Student: What are the two sequences?

Tutor: The target is a TetR family transcriptional regulator from Arthrobacter nitrophenolicus, possibly just one domain: MAHETSMSLASIYYHFQGKPELFTACVFEVSHRIMNATSSQEPSEKLLQTREAVNLVWTWAEHHREEARLLYVWAVAGPPEAKAVRHRFEEYYVRRARRRMRRVGGSTPLDFAVERLASRTYMSLAMGVAEAWVEEHPLGGTLDQHRIAAALAEVSVRLTGVP

The starting design is an 82-residue minibinder: DDDDDDDDDEDEAIQELFGRMRRYVRQLERIPSPEDRRRIFRQFRRRVYREYSDELDDEDIEIVLFFGLPGFPELYPVLREP

Co-folded model of the target and the binder:
């Protein structure tokens, strides 16, 4: 009996209900693996274009769909500490989006306000699309990541004004 | 469950094991054979259960191994072994 199972996703989710610190640690690991994977290909002195940055994150998520579910879906209603980790993940990409925008943007207080709002909106959109994508295609699905990722990348360019 | 000291020790063990997993994943990346990676990972998994069984239950260990092991889908079946 004790040897009968690998844990299913449902069993893992149930186990987390009693273990908020374990859940938070797992969210932290997933978030940092994504950030590390993308930062190794986007050094700070040579930021990727918006489309390339979006595709890099989605390529990682497609290859790690079960881990992505933890970050994009389960952490949404998680304990406060896991939500804070998720928020720091978002802030990492918001800051990178703002840096890309600053290269072509103006310098007035209104310009900075637009930059902050647009980068936040872009990230909120990306997180919401990721959540929906994971929920619609839990087994690796037939929807091509390039179709969804390409559409998100194009909307992201329109929101931020930066290709 | 009721013991605050056990909770602190458990959190420290989880963080230590994730740290160890990060270093171990870099070692696995240098091994080209999937069969060698599975064999080595089986040995590592046995050591982890032996070393952490006093601080973490088996499900906690399995969860940490699962989420600490990105990019090696051929190793996930090892997690289901007895």
């Amino acid at each position: 009996m004790a040897h009968e199972t690998s844990m299913s996703l449902a069993s893992i989710y149930y186990h987390f209900q009693g273990k908020p610190e374990l859940f938070t640690a797992c969210v932290f690991e997933v978030s940092h693996r994504i950030m590390n994977a993308t930062s190794s290909q986007e050094p700070s002195e040579k930021l990727l274009q918006t489309r390339e940055a979006v595709n890099l994150v989605w390529t990682w998520a497609e290859h790690h769909r079960e881990e992505a579910r933890l970050l994009y879906v389960w952490a949404v209603a998680g304990p406060p500490e896991a939500k804070a980790v998720r928020h720091r993940f978002e802030e990492y990409y918001v800051r990178r989006a703002r840096r890309r925008m600053r290269r072509v943007g103006g310098s007035t207080p209104l310009d900075f306000a637009v930059e902050r709002l647009a980068s936040r909106t872009y990230m909120s959109l990306a997180m919401g699309v990721a959540e929906a994508w994971v929920e619609e295609h839990p087994l690796g699905g037939t929807l091509d990541q390039h179709r969804i990722a390409a559409a998100l990348a194009e909307v992201s360019v329109r929101l931020t004004g930066v290709p | 469950d009721d013991d605050d000291d056990d909770d602190d020790d458990e959190d420290e063990a989880i963080q230590e094991l994730f740290g160890r997993m990060r270093r171990y994943v870099r070692q696995l990346e240098r091994i080209p054979s999937p069969e060698d990676r599975r064999r080595i990972f089986r040995q590592f998994r046995r050591r982890v259960y032996r070393e952490y069984s006093d601080e973490l239950d088996d499900e906690d260990i399995e969860i940490v191994l699962f989420f600490g092991l990105p990019g090696f889908p051929e190793l996930y079946p090892v997690l289901r072994e007895p």

Student: Where do they meet?

Tutor: On a mostly helical target surface, where nonpolar Ile12, Phe16, Leu22, Cys26 and Leu70 lie among His15 and charged Lys19, Glu21, Glu29, Arg33 and Glu67. Every structure and binding effect we discuss is a computational prediction, not a measurement.

Student: What does leucine in place of Asp11, in the binder's first helix, do?

Tutor: Predicted affinity rises, making this the incumbent, our best design so far. Aspartate sits against the target's Glu21, like charge beside like. Leucine hardly reaches it, so the benefit probably comes from removing repulsion.

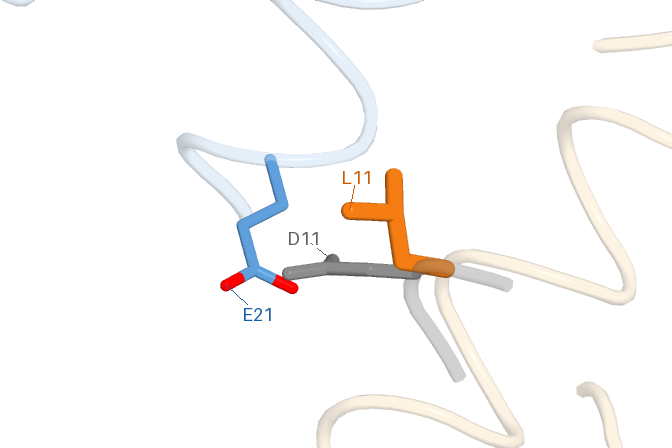
Leucine in place of Asp11 near the target's Glu21, with the old side chain gray, the new one orange and target residues blue. Dashes in these pictures mark polar contacts in a single prediction; some don't hold up in repeat predictions, and the text doesn't count them.

Student: And threonine in place of Ile63, in helix 3?

Tutor: That is a poorer predicted binder. Isoleucine lies against the target's Met7, Ile12, His15, Phe16 and Leu22, while threonine retains only Phe16 and Leu22. It seems too small and polar for this greasy patch.

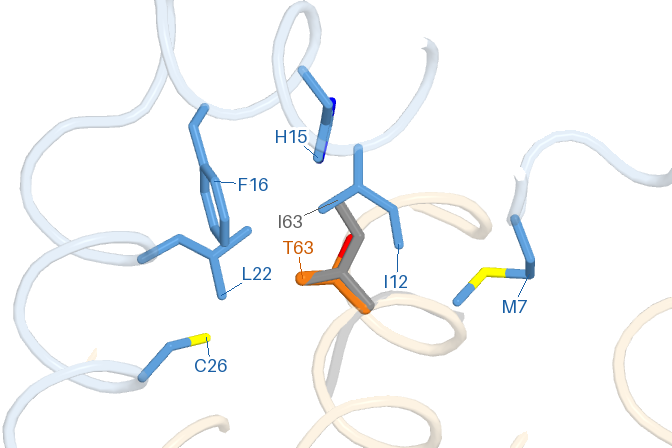
Threonine in place of Ile63, with the target's Ile12, His15, Phe16 and Leu22.

Student: What about arginine in place of Gly19, in helix 1, with threonine in place of loop residue Pro70?

Tutor: The pair is a predicted gain and is carried forward. Position 19 has no lasting target contact either way. Threonine keeps proline's contact with the target's Arg33 and adds hydrogen bonds to His64 and Glu67. Those may help, though arginine also suits a helix better than glycine, and neither mutation is seen alone.

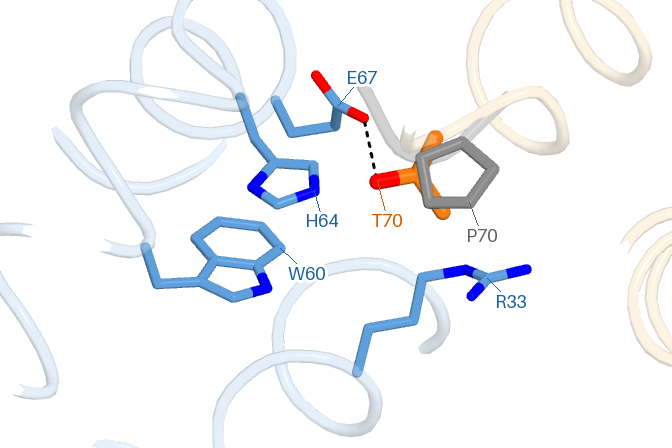
Threonine in place of Pro70, with the target's Arg33, Trp60, His64 and Glu67.

Student: Suppose we put aspartate back in place of Leu11?

Tutor: Predicted affinity falls, so leucine stays. The negative charge returns beside the target's Glu21, supporting the idea of repulsion.

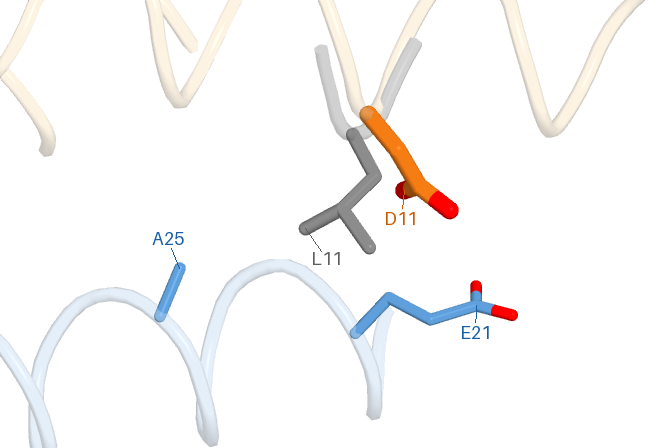
Aspartate in place of Leu11, with the target's Glu21 and Ala25.

Student: How does leucine in place of Val25, in helix 1, fare?

Tutor: It is a better predicted binder and becomes the incumbent. Valine grazes the target's Arg33, and leucine has no consistent contact, so any effect is presumably indirect. Elsewhere, the binder's Phe67 reaches the target's Val30, and its Thr70 trades the hydrogen bond to His64 for a backbone one to Arg33.

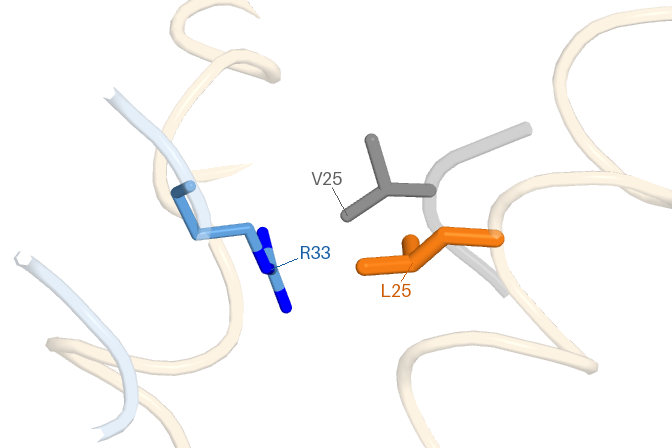
Leucine in place of Val25, with the target's Arg33.

Student: What of arginine in place of both Pro34, in helix 2, and Tyr76, in helix 4?

Tutor: Together they are predicted to be advantageous, and both are kept. Tyrosine touches the target's His3 and hydrogen-bonds to its Glu67, whereas arginine forms a salt bridge with that glutamate. Position 34 stays off the interface, but losing proline could steady its helix, so the credit cannot be assigned.

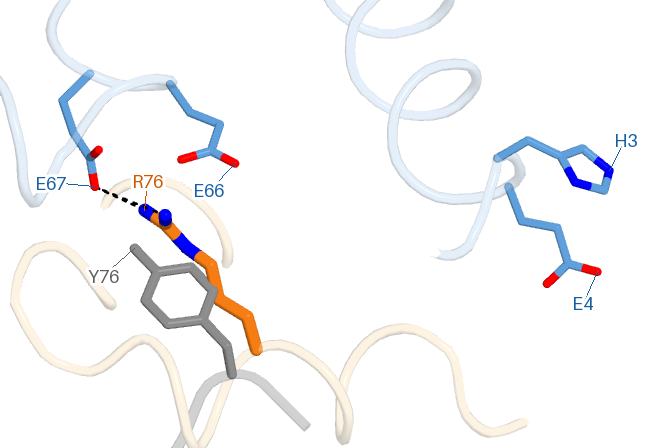
Arginine in place of Tyr76, with the target's His3, Glu66 and Glu67.

Student: And methionine in place of Glu59 with tyrosine in place of Phe67, both in helix 3?

Tutor: They are predicted to be tolerated, leaving the incumbent unchanged. Methionine extends glutamate's contact with the target's His15 to Met7, Ser11 and Ile12. Tyrosine loses the target's Glu67 but still meets Phe16, Cys26, Val30 and Leu70, suggesting either ring can serve.

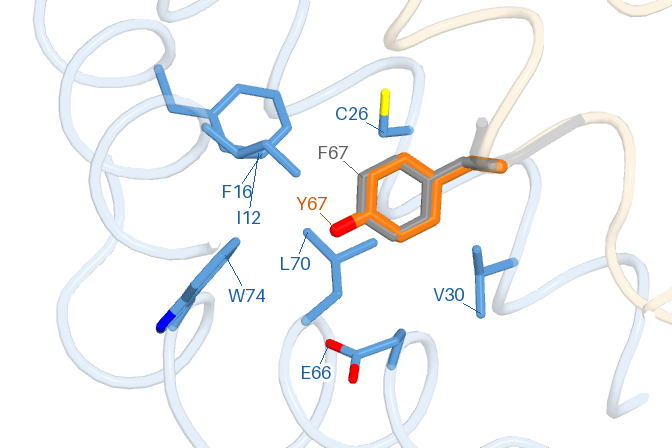
Tyrosine in place of Phe67, with the target's Phe16, Cys26, Val30 and Leu70.

Student: How about isoleucine in place of Leu28, in helix 1, and leucine in place of Ile63?

Tutor: Predicted affinity is about the same, and neither is adopted. Position 28 makes no regular target contact. Leu63 lets go of the target's Leu22 but holds Ile12, His15 and Phe16, so a similarly sized hydrocarbon appears adequate.

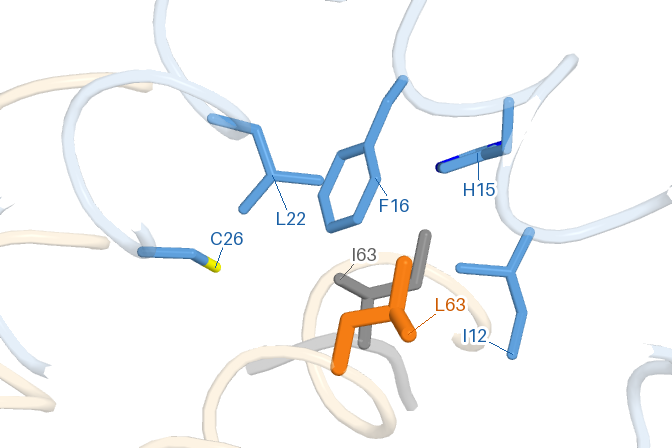
Leucine in place of Ile63, with the target's Ile12, His15, Phe16 and Leu22.

Student: Serine in place of Gly68, in helix 3, with lysine in place of Arg80, in helix 4?

Tutor: The result is a predicted loss. Serine preserves glycine's backbone hydrogen bond to the target's Arg33, but the binder's Thr70 loses its own. Lysine rests on the target's Ser6, where arginine only brushes Thr5. Serine might disturb the neighboring loop, but either mutation could be responsible.

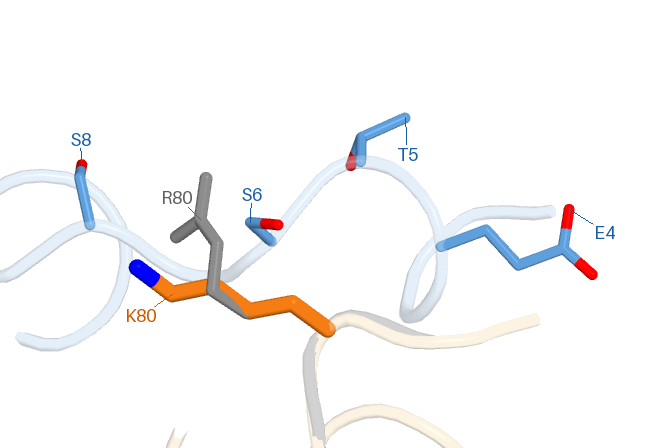
Lysine in place of Arg80, with the target's Thr5 and Ser6.

Student: What happens with tyrosine in place of Phe18, in helix 1, and valine in place of Ile63?

Tutor: That variant is predicted to be damaging. Tyrosine keeps the target's Cys26 and Glu29 but loses Ala25, and valine loses Leu22. The tolerated Leu63 variant also lacks that last contact, so valine's smaller bulk or tyrosine's hydroxyl may matter more.

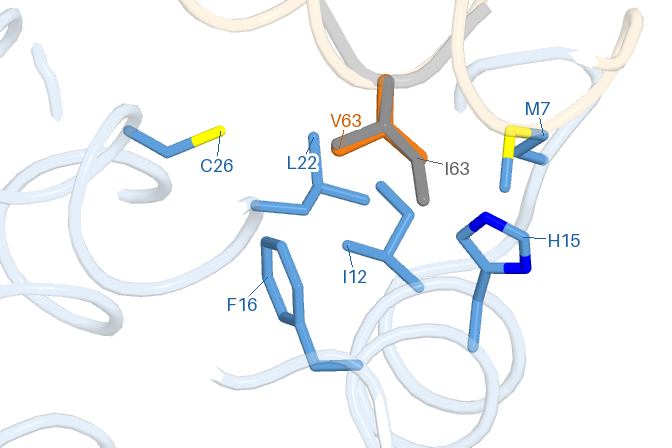
Valine in place of Ile63, with the target's Ile12, His15, Phe16 and Leu22.

Student: And isoleucine in place of Arg80?

Tutor: Predicted affinity hardly moves, so the incumbent stands. Arginine's faint contact with the target's Thr5 gives way to backbone-to-backbone hydrogen bonds with Met7 and Leu9, which need no particular side chain. Meanwhile the binder's Phe67 loses the target's Val30, so the changes may offset each other.

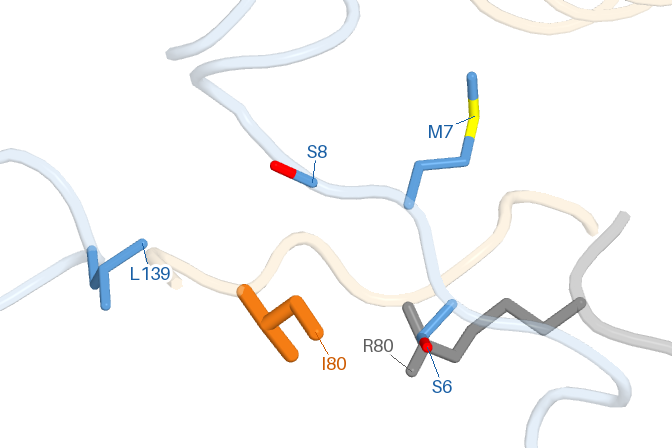
Isoleucine in place of Arg80, with the target's Ser6, Met7 and Ser8, and the old binder laid onto the new pose.

Student: What does threonine in place of Phe67 do?

Tutor: It brings a large predicted loss. The ring spans the target's Phe16, Cys26, Val30, Glu67 and Leu70, but threonine reaches only Cys26. That probably leaves a nonpolar hollow unfilled.

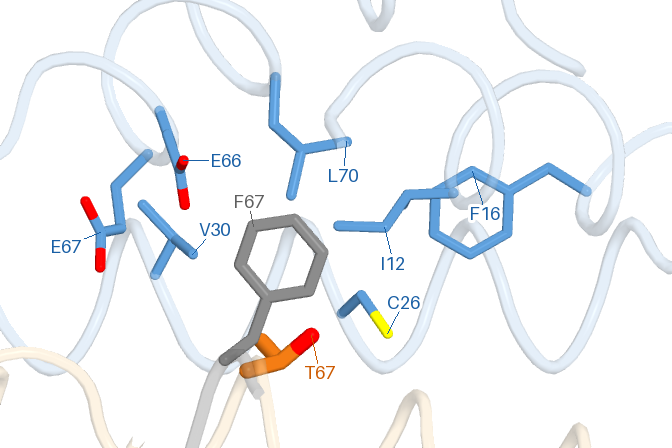
Threonine in place of Phe67, with the target's Phe16, Cys26, Val30 and Leu70.

Student: And histidine in place of Arg76?

Tutor: It is predicted to be tolerated, without displacing the incumbent. The salt bridge to the target's Glu67 disappears, and histidine merely skims Glu66. The bridge therefore looks dispensable, though new contacts from the binder's Arg45 to the target's His3 and Glu4 may compensate.

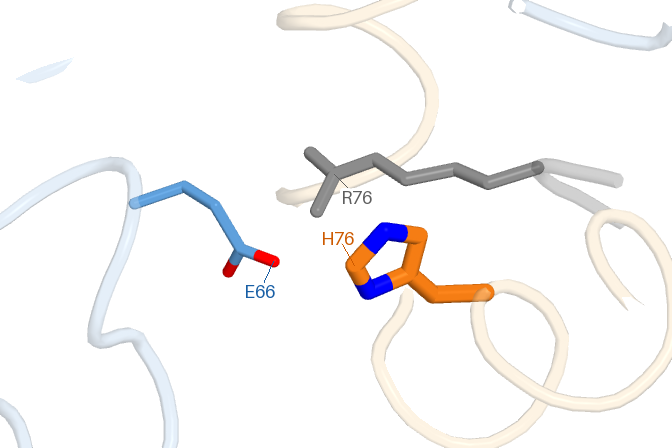
Histidine in place of Arg76, with the target's Glu66 and the old binder laid onto the new pose.

Student: What about phenylalanine in place of Ile63 and methionine in place of Phe66, both in helix 3?

Tutor: This is a much poorer predicted binder. Phe63 swaps the target's Leu22 for Met7, while Met66 keeps Glu66 but loses Ile12. A ring may be too bulky at 63, or missed at 66; the pair cannot tell us which.

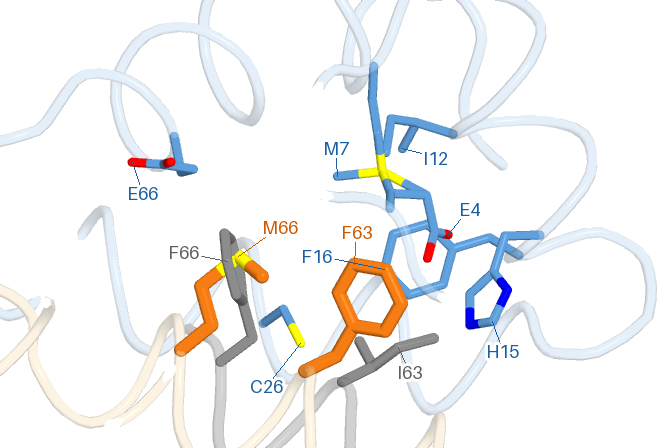
Phenylalanine in place of Ile63 and methionine in place of Phe66, with the target's Met7, Ile12, Phe16 and Glu66.

Student: And glycine in place of Ile14, in helix 1?

Tutor: Predicted affinity falls sharply. Isoleucine covers the target's Leu22, but glycine has no side chain to offer, and the binder's Ile63 loses Leu22 too. Glycine may also loosen the helix.

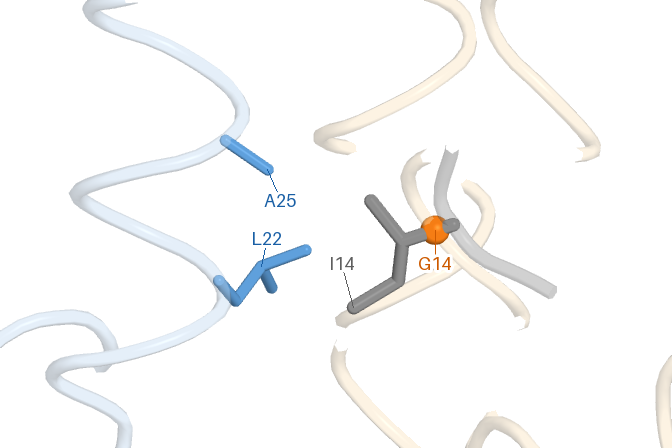
Glycine in place of Ile14, with the target's Leu22 and Ala25.

Student: Which design is best overall?

Tutor: The one carrying Leu11, Arg19, Leu25, Arg34, Thr70 and Arg76, a far better predicted binder than the start, with a confidently modelled interface: DDDDDDDDDELEAIQELFRRMRRYLRQLERIPSREDRRRIFRQFRRRVYREYSDELDDEDIEIVLFFGLTGFPELRPVLREP

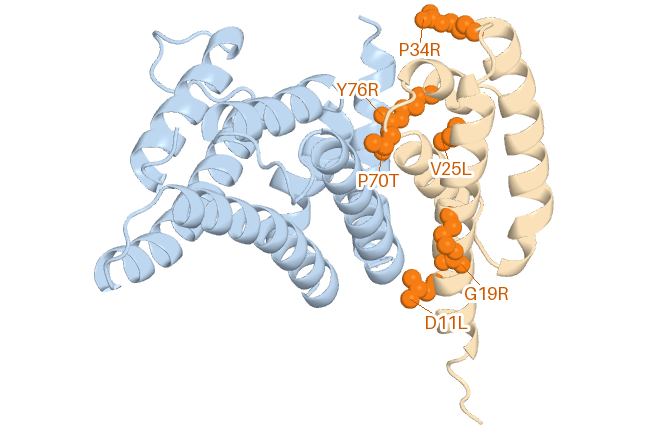
The final complex, with the target pale blue, the binder pale orange and side chains that differ from the start as orange spheres.

Student: So what does this target want?

Tutor: The predictions favor a nonpolar center on the binder: an aromatic ring at 67, isoleucine or leucine at 63, and Ile14 over the target's Leu22. Phe18 and Phe66 flank it, though neither is varied alone.

Around that, the binder's Asp57 and Asp60 pair with the target's Lys19, and its Arg22 with Glu29. Its Gly68 and Thr70 hydrogen-bond to the target's Arg33, and Thr70 also to Glu67. Positions 76 and 80 look more forgiving.

The predictions argue against small polar side chains at binder positions 63 and 67, glycine at 14, and a negative charge at 11, beside the target's Glu21.